# Fitting a minibinder to a PRD domain-containing protein

The binder covers a largely helical surface of a PRD domain-containing protein from Clostridium gasigenes, where hydrophobic side chains lie among histidines and charged residues. It is a 69-residue minibinder with three helices.

Target: MNINERVILLKQLQVISRNNYEALNSIINLIENSFNIDLSKENGEMFITHLSAVFSRDEKGEEINSLDESLLEEIYTNEYYNKAEAILKDIKEKVNYKIKKAEDSFIILHLCTLLGAVK

Starting binder: MSKYRKELEEKYGKKVLEAYKRAGGDRKKKIQILAILADILAITSDSSVSDEEAEKMLEEFIKRLKKIQ

Predicted complex (target, then binder):
């Protein structure tokens, strides 16, 4: 199932709101066209599914506990960290959701796996 | 977060952290494993996902974890 079909299915099953659906489509466009990253594989599907949960938490006023500090070293030392952080900044500017600081490390993790899969 | 969701988080989070330790110096595997942990935490924290669907999704994440190892 390609990423566009996945997002449509989530909306049709009423798992995500229309605003969430529109935000996900905007981010797919940003990632693929501005950063030339292919989201068609499993890592892309998991990234978009994770983002849908981030937006849903903001819609409901819910929060997630941040990643344990002992694990953050692995993220900060990843060779793709700086590029992932730049992409996250663009995501935050593109969407109307307030992405809380606790979400940052989780989104960066997914972006690092996507960037690491590019050959 | 409900008591059941905390139990799911502990059960599946433990499996991922054990895999993280086993990866040792393999940093590529470690970042992939931590991304699975992020997915687990996102699902256990999501009140819009039923308990039954959450457990089903967590089992799929464990299948992914096994492919990394």
């Amino acid at each position: 199932m390609n990423i566009n079909e996945r997002v449509i299915l989530l909306k049709q099953l009423q798992v995500i709101s229309r605003n969430n659906y529109e935000a996900l489509n905007s981010i797919i466009n940003l990632i693929e066209n501005s950063f030339n990253i292919d989201l068609s594989k499993e890592n892309g599907e998991m990234f978009i599914t994770h983002l849908s949960a981030v937006f849903s938490r903001d819609e409901k006023g819910e929060e997630i506990n941040s990643l344990d500090e002992s694990l953050l070293e692995e993220i900060y030392t990843n060779e793709y960290y700086n590029k992932a952080e730049a992409i996250l900044k663009d995501i935050k500017e593109k969407v109307n959701y307030k992405i809380k600081k606790a979400e940052d490390s989780f989104i960066i993790l997914h972006l690092c796996t996507l960037l690491g899969a590019v050959k | 977060m409900s008591k059941y969701r905390k139990e799911l988080e502990e059960k599946y989070g433990k499996k991922v952290l054990e895999a993280y330790k086993r990866a040792g110096g393999d940093r590529k595997k470690k970042i992939q494993i931590l991304a699975i942990l992020a997915d687990i935490l996102a699902i256990t924290s999501d009140s819009s996902v039923s308990d039954e669907e959450a457990e089903k999704m967590l089992e799929e994440f464990i299948k992914r974890l096994k492919k990394i190892q």

All structures and changes in binding described here are computed, and none is measured. Each candidate makes one swap in the parent, the best binder so far, and is compared with it.

## Binder helix 2 and the following loop

A35, in helix 2, grazes target L109, H110 and T113. Is A35G expected to bind more strongly or more weakly than the parent?

Prediction: Much more weakly. Glycine loses touch with T113, though binder S45 gains a hydrogen bond to target R57. Removing the methyl group probably loosens the fit and makes the helix less stable.

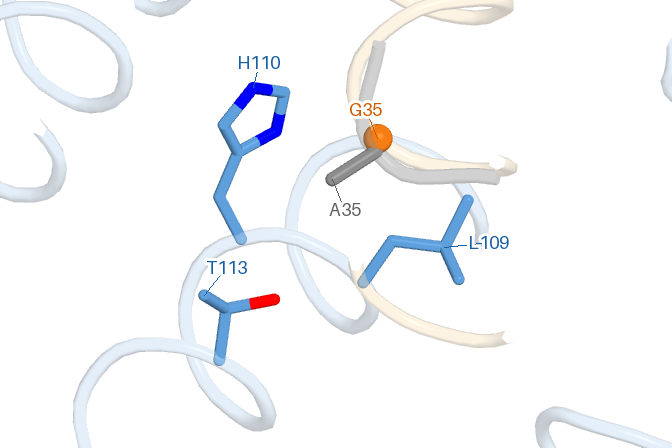
A35G beside target L109, H110 and T113, with the old side chain gray, the new one orange and target residues blue. In every panel, a dashed line is a polar contact in that particular model; some don't hold up in repeat predictions, and the text doesn't count them.

Loop residue S47 hydrogen-bonds to target E62. What does S47E do to the modelled strength of the complex?

Prediction: It weakens it greatly. The hydrogen bond gives way to two negative charges close together, which probably repel. The bond from binder S45 to target R57 appears again without compensating.

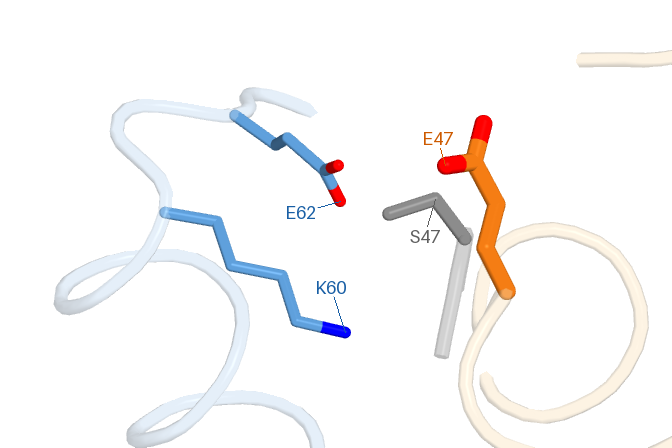
S47E with target K60 and E62.

D46, in the same loop, holds its negative charge near target E62. How does D46A compare with the parent in predicted affinity?

Prediction: It matches it closely. Alanine makes no lasting contact, and removing the like charge brings no clear benefit, so the parent stays.

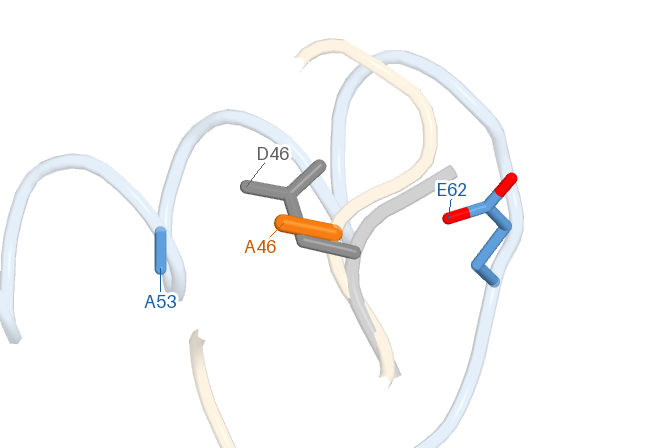
D46A with target A53 and E62.

S47 offers its hydroxyl to target E62. Is S47H predicted to bind more strongly?

Prediction: No, more weakly. Histidine only brushes E62, and the backbone hydrogen bond between binder A42 and target R57 disappears. Both replacements lose serine's bond, and glutamate's added repulsion may explain its larger penalty.

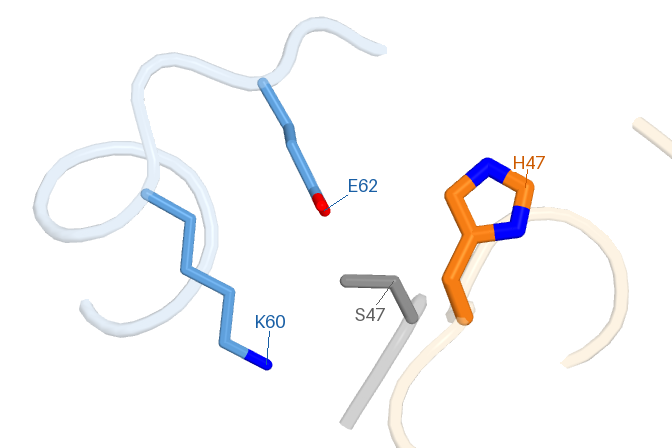
S47H with target K60 and E62.

K30, in helix 2, rests against target E74. Would the model count K30E as affinity-maturing?

Prediction: No, it erodes affinity severely. The candidate has no reliable placement on the target, so its contacts are unknown. Putting an acid beside E74 is the likely problem.

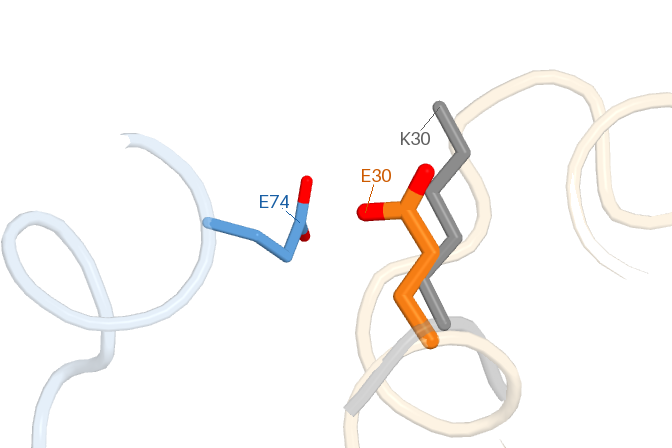
K30E superposed on the parent's pose, with target E74.

## Binder helix 3, the loop and mid-helix 2

R64, in helix 3, lies against target E42 and M46. Is computed binding increased, decreased or unchanged by R64Y?

Prediction: Increased, and this candidate becomes the parent. Tyrosine covers the same residues, while binder A35 settles onto target H110 and binder F61 leaves M46. An aromatic ring may suit the methionine better, though the contacts alone do not explain the gain.

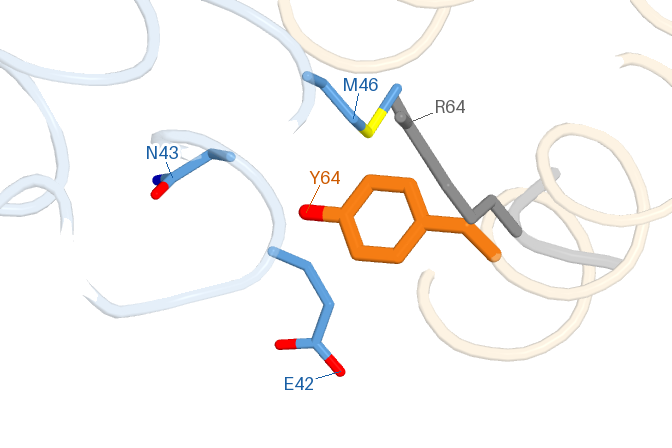
R64Y with target E42, N43 and M46.

In this parent, loop residue D46 meets target A53 and forms a salt bridge with target K60. Should D46N be a stronger or weaker binder in the model?

Prediction: Neither, about on par, and it is not kept. Asparagine gives up the bridge and skims target A53 and S56. As with alanine, the charge seems dispensable.

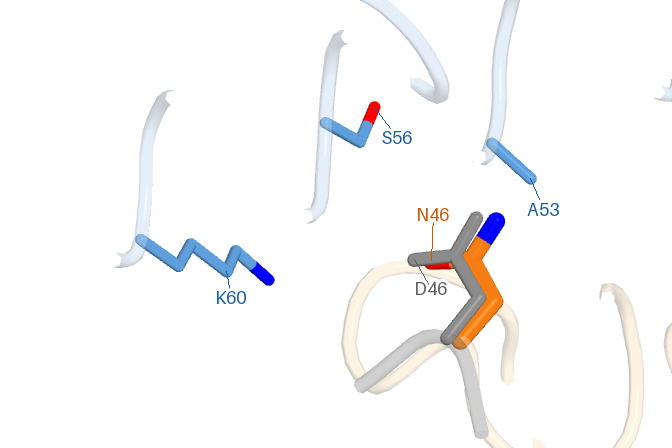
D46N with target A53, S56 and K60.

A35 now sits snugly against target L109 and H110. What does A35P do to the predicted strength of the complex?

Prediction: It weakens it sharply, and no dependable pose emerges. Proline lacks the backbone NH that a helix needs. Like glycine, it probably unsettles a stretch that alanine holds in shape.

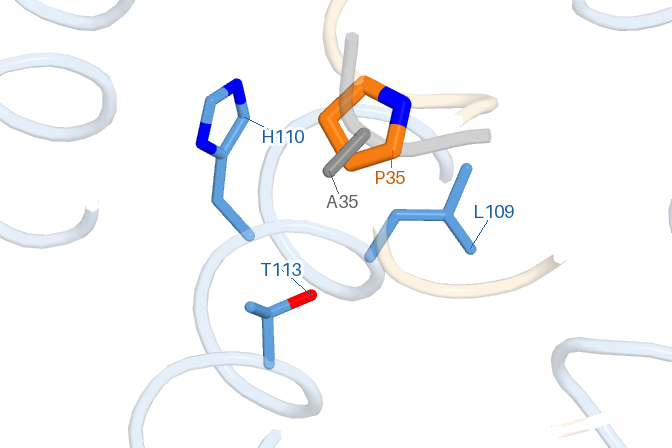
A35P with target L109, H110 and T113.

L34, in helix 2, nestles among target L71, E74 and L109. How does the modelled affinity of L34V compare with the parent's?

Prediction: It falls far short, and the binding position becomes uncertain. Valine is shorter and less suited to helices, so it may fail to fill the space between the target's leucines.

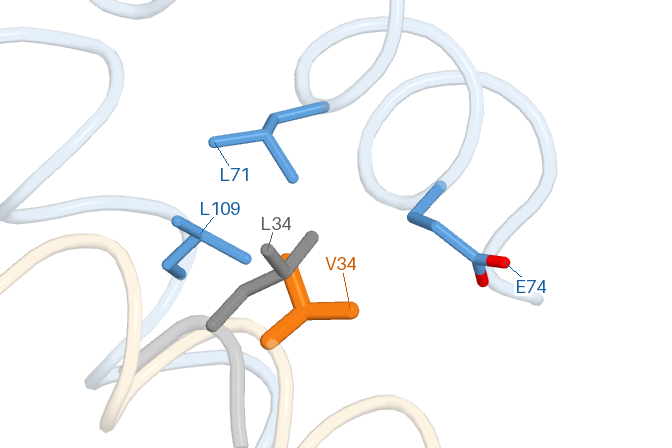
L34V with target L71, E74 and L109.

D39, in helix 2, leans on target M46 and hydrogen-bonds to target H50 and H110. Is D39N predicted to bind more strongly?

Prediction: Yes, much more strongly, and it joins Y64 in the new parent. Asparagine keeps those contacts and adds a hydrogen bond to the M46 backbone. Its amide can donate where aspartate only accepts, and probably costs less to bury.

Elsewhere, binder K28 bonds to the backbone of target G116 and binder F61 returns to M46. Binder A35 loses its packing on target L109, and binder A42 its bond to target R57.

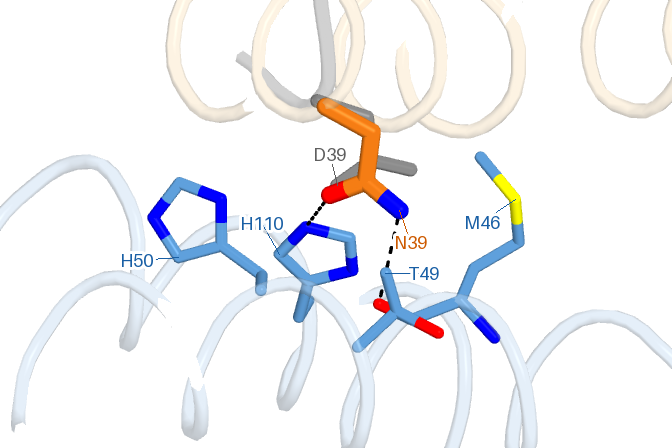
D39N with target M46, T49, H50 and H110.

## Along binder helix 2 and into the loop

A42, late in helix 2, lightly touches target H50, A53, R57 and I64. Would A42L be expected to mature affinity?

Prediction: No, it erodes it badly. Leucine presses on H50 and A53, and binder D46 bridges to target K60, but binder L41 leaves target F106. The extra bulk probably disturbs the seating of the helix.

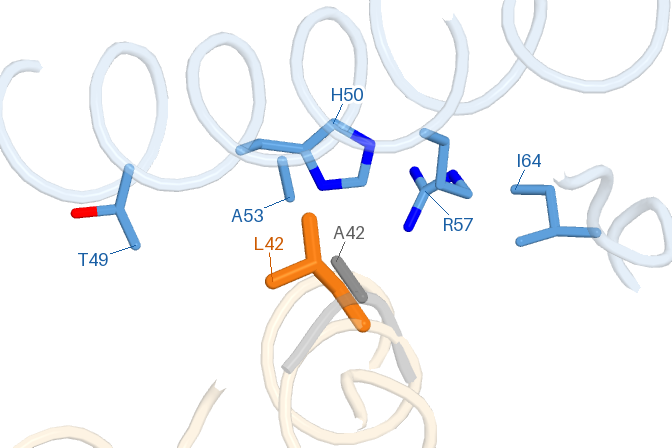
A42L with target H50, A53, R57 and I64.

L34 fills the space by target L71, E74 and L109. Does L34W increase predicted binding, decrease it or leave it unchanged?

Prediction: It decreases it greatly, leaving no trustworthy pose. With both a smaller and a larger side chain faring poorly, this site seems to need leucine's size and shape.

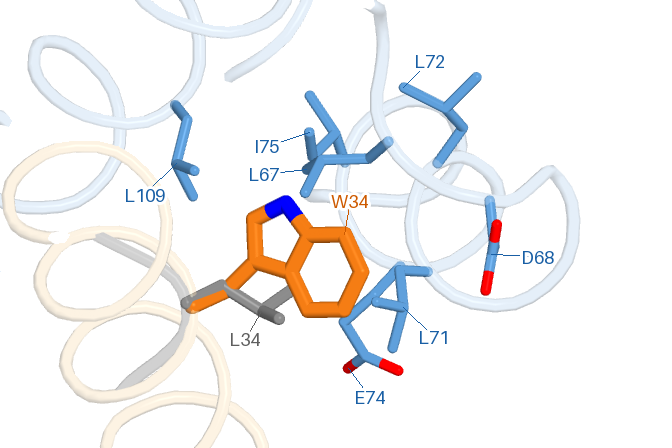
L34W superposed on the parent's pose, with target L67, L71, E74, I75 and L109.

Loop residue V49 just reaches target V15. Is V49W a stronger or weaker binder in the model?

Prediction: Neither, so the parent stands. Tryptophan lies against target L10 and V15, and binder Y64 bonds to target N43. However, binder K28 loses its bond and binder D46 nears the like charge of target E62, so gains and losses may cancel.

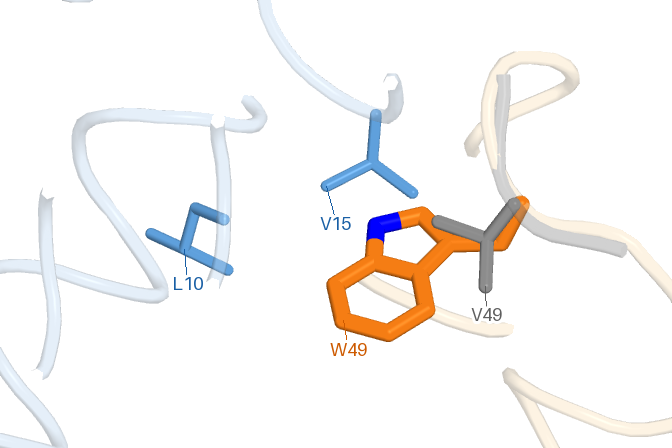
V49W with target L10 and V15.

A42 makes only glancing contact with target H50, A53, R57 and I64. What does A42Q do to the computed strength of the complex?

Prediction: It weakens it greatly. Glutamine hydrogen-bonds to H50 and R57 and presses on A53, and binder D46 again bridges to target K60. Binder L41 and K28 lose their partners. Polar and nonpolar replacements both suffer, which suggests that size is the problem.

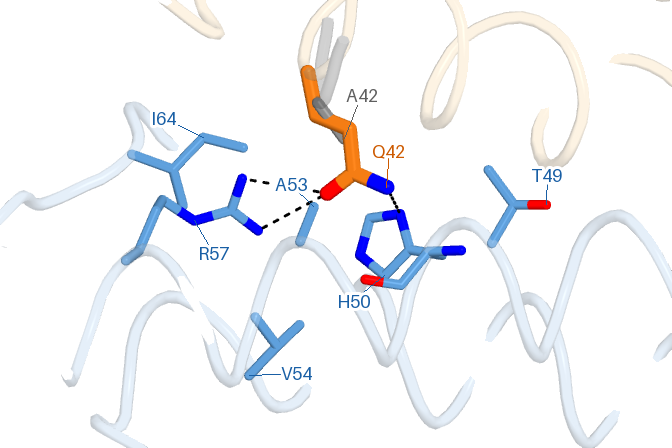
A42Q with target H50, A53, R57 and I64.

I31, in helix 2, is wedged against target E74, I75, L109 and T113. How does I31N compare with the parent in expected affinity?

Prediction: It falls far below it. The binder adopts another pose, with asparagine bonding to the T113 backbone and resting on target G116. The original placement probably depends on a hydrophobic side chain here.

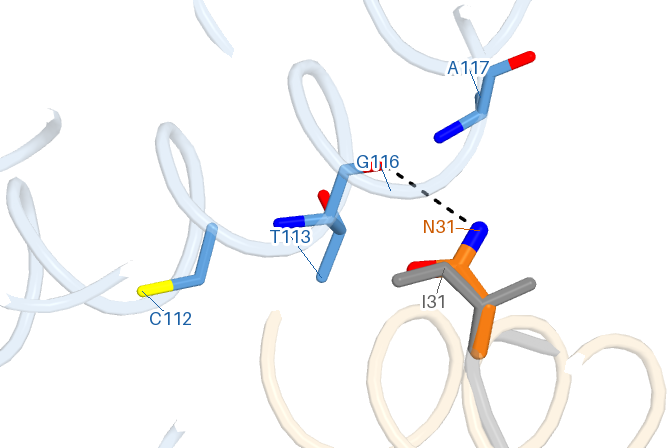
I31N with target C112, T113, G116 and A117, the parent superposed on the candidate's pose.

## Toward the two ends of binder helix 2

K28 hydrogen-bonds to the backbone of target G116. Is K28R predicted to bind more strongly?

Prediction: No, it appears comparable and is not kept. Arginine only grazes G116, suggesting that this bond contributes little.

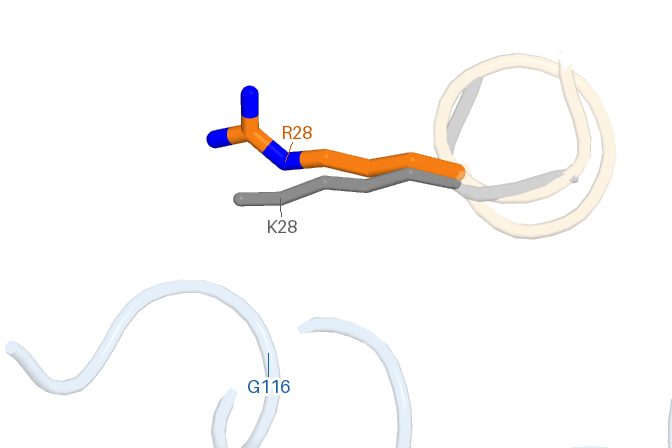
K28R with target G116.

I43 brushes target T49. Would I43V count as affinity-maturing in the model?

Prediction: No, affinity stays flat and the parent remains. Valine makes no persistent contact and binder K28 loses its bond, but neither loss seems to matter.

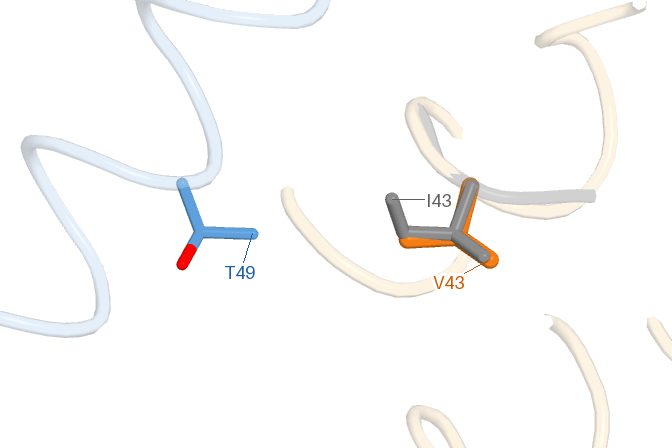
I43V with target T49.

R27 forms a salt bridge with target E74 and a hydrogen bond to target T77. Is modelled binding increased, decreased or unchanged by R27K?

Prediction: Essentially unchanged, so arginine stays. Lysine keeps the bridge and drops the T77 bond, suggesting that either basic residue serves.

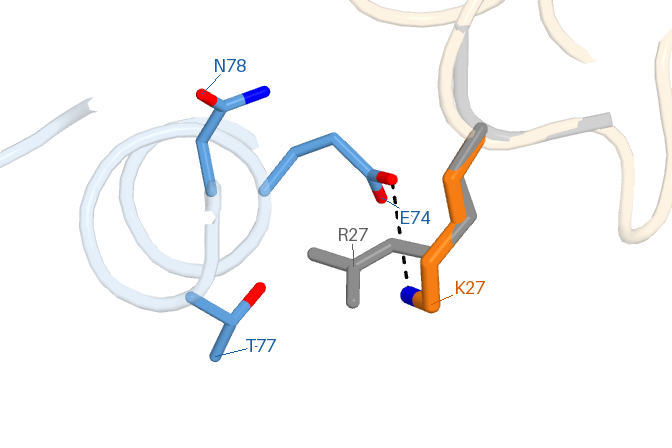
R27K with target E74, T77 and N78.

L41 rests on target F106. Is L41I expected to be a stronger or weaker binder?

Prediction: Neither, and it is not carried forward. Isoleucine leans on target I64 instead, and binder K28 again loses its bond. One hydrophobic contact apparently replaces another, so losing F106 is unlikely to explain the A42 results by itself.

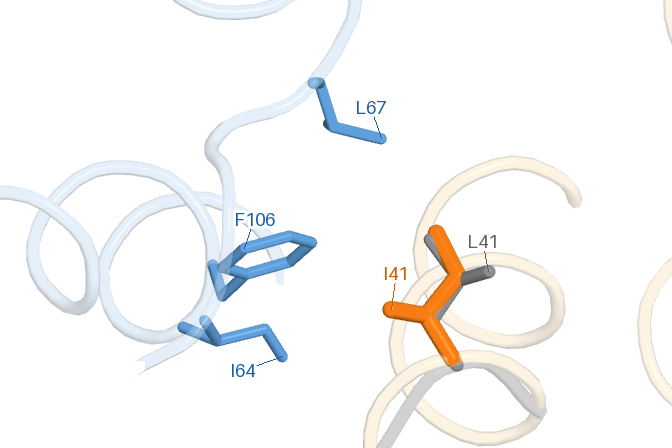
L41I with target I64, L67 and F106.

## The interface as a whole

The best design is D39N/R64Y, predicted to bind far more strongly than the starting binder, with a confidently modelled interface.

Final binder: MSKYRKELEEKYGKKVLEAYKRAGGDRKKKIQILAILANILAITSDSSVSDEEAEKMLEEFIKYLKKIQ

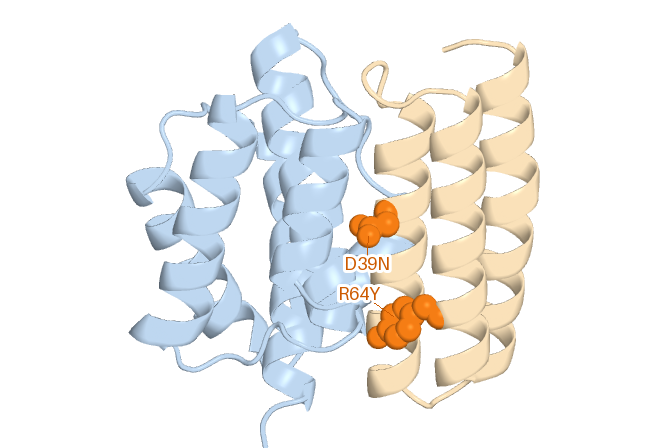
The final complex, with the target pale blue, the binder pale orange and the D39N/R64Y side chains as orange spheres.

The predictions favor a closely fitted helix 2, with binder I31 and L34 on the hydrophobic patch formed by target L71, I75 and L109, and alanines at binder positions 35 and 42. Near target M46, H50 and H110, they prefer a neutral amide at binder position 39, with tyrosine at 64 covering target E42 and M46. Target E74 appears to suit basic partners at binder positions 27 and 30, and target E62 the small hydroxyl of binder S47.

Binder positions 28, 41, 43, 46 and 49 tolerate the swaps tried. The predictions argue against acids at binder positions 30 and 47, glycine or proline at 35, a polar residue at 31, resizing L34, and adding bulk at 42, even when it brings new contacts.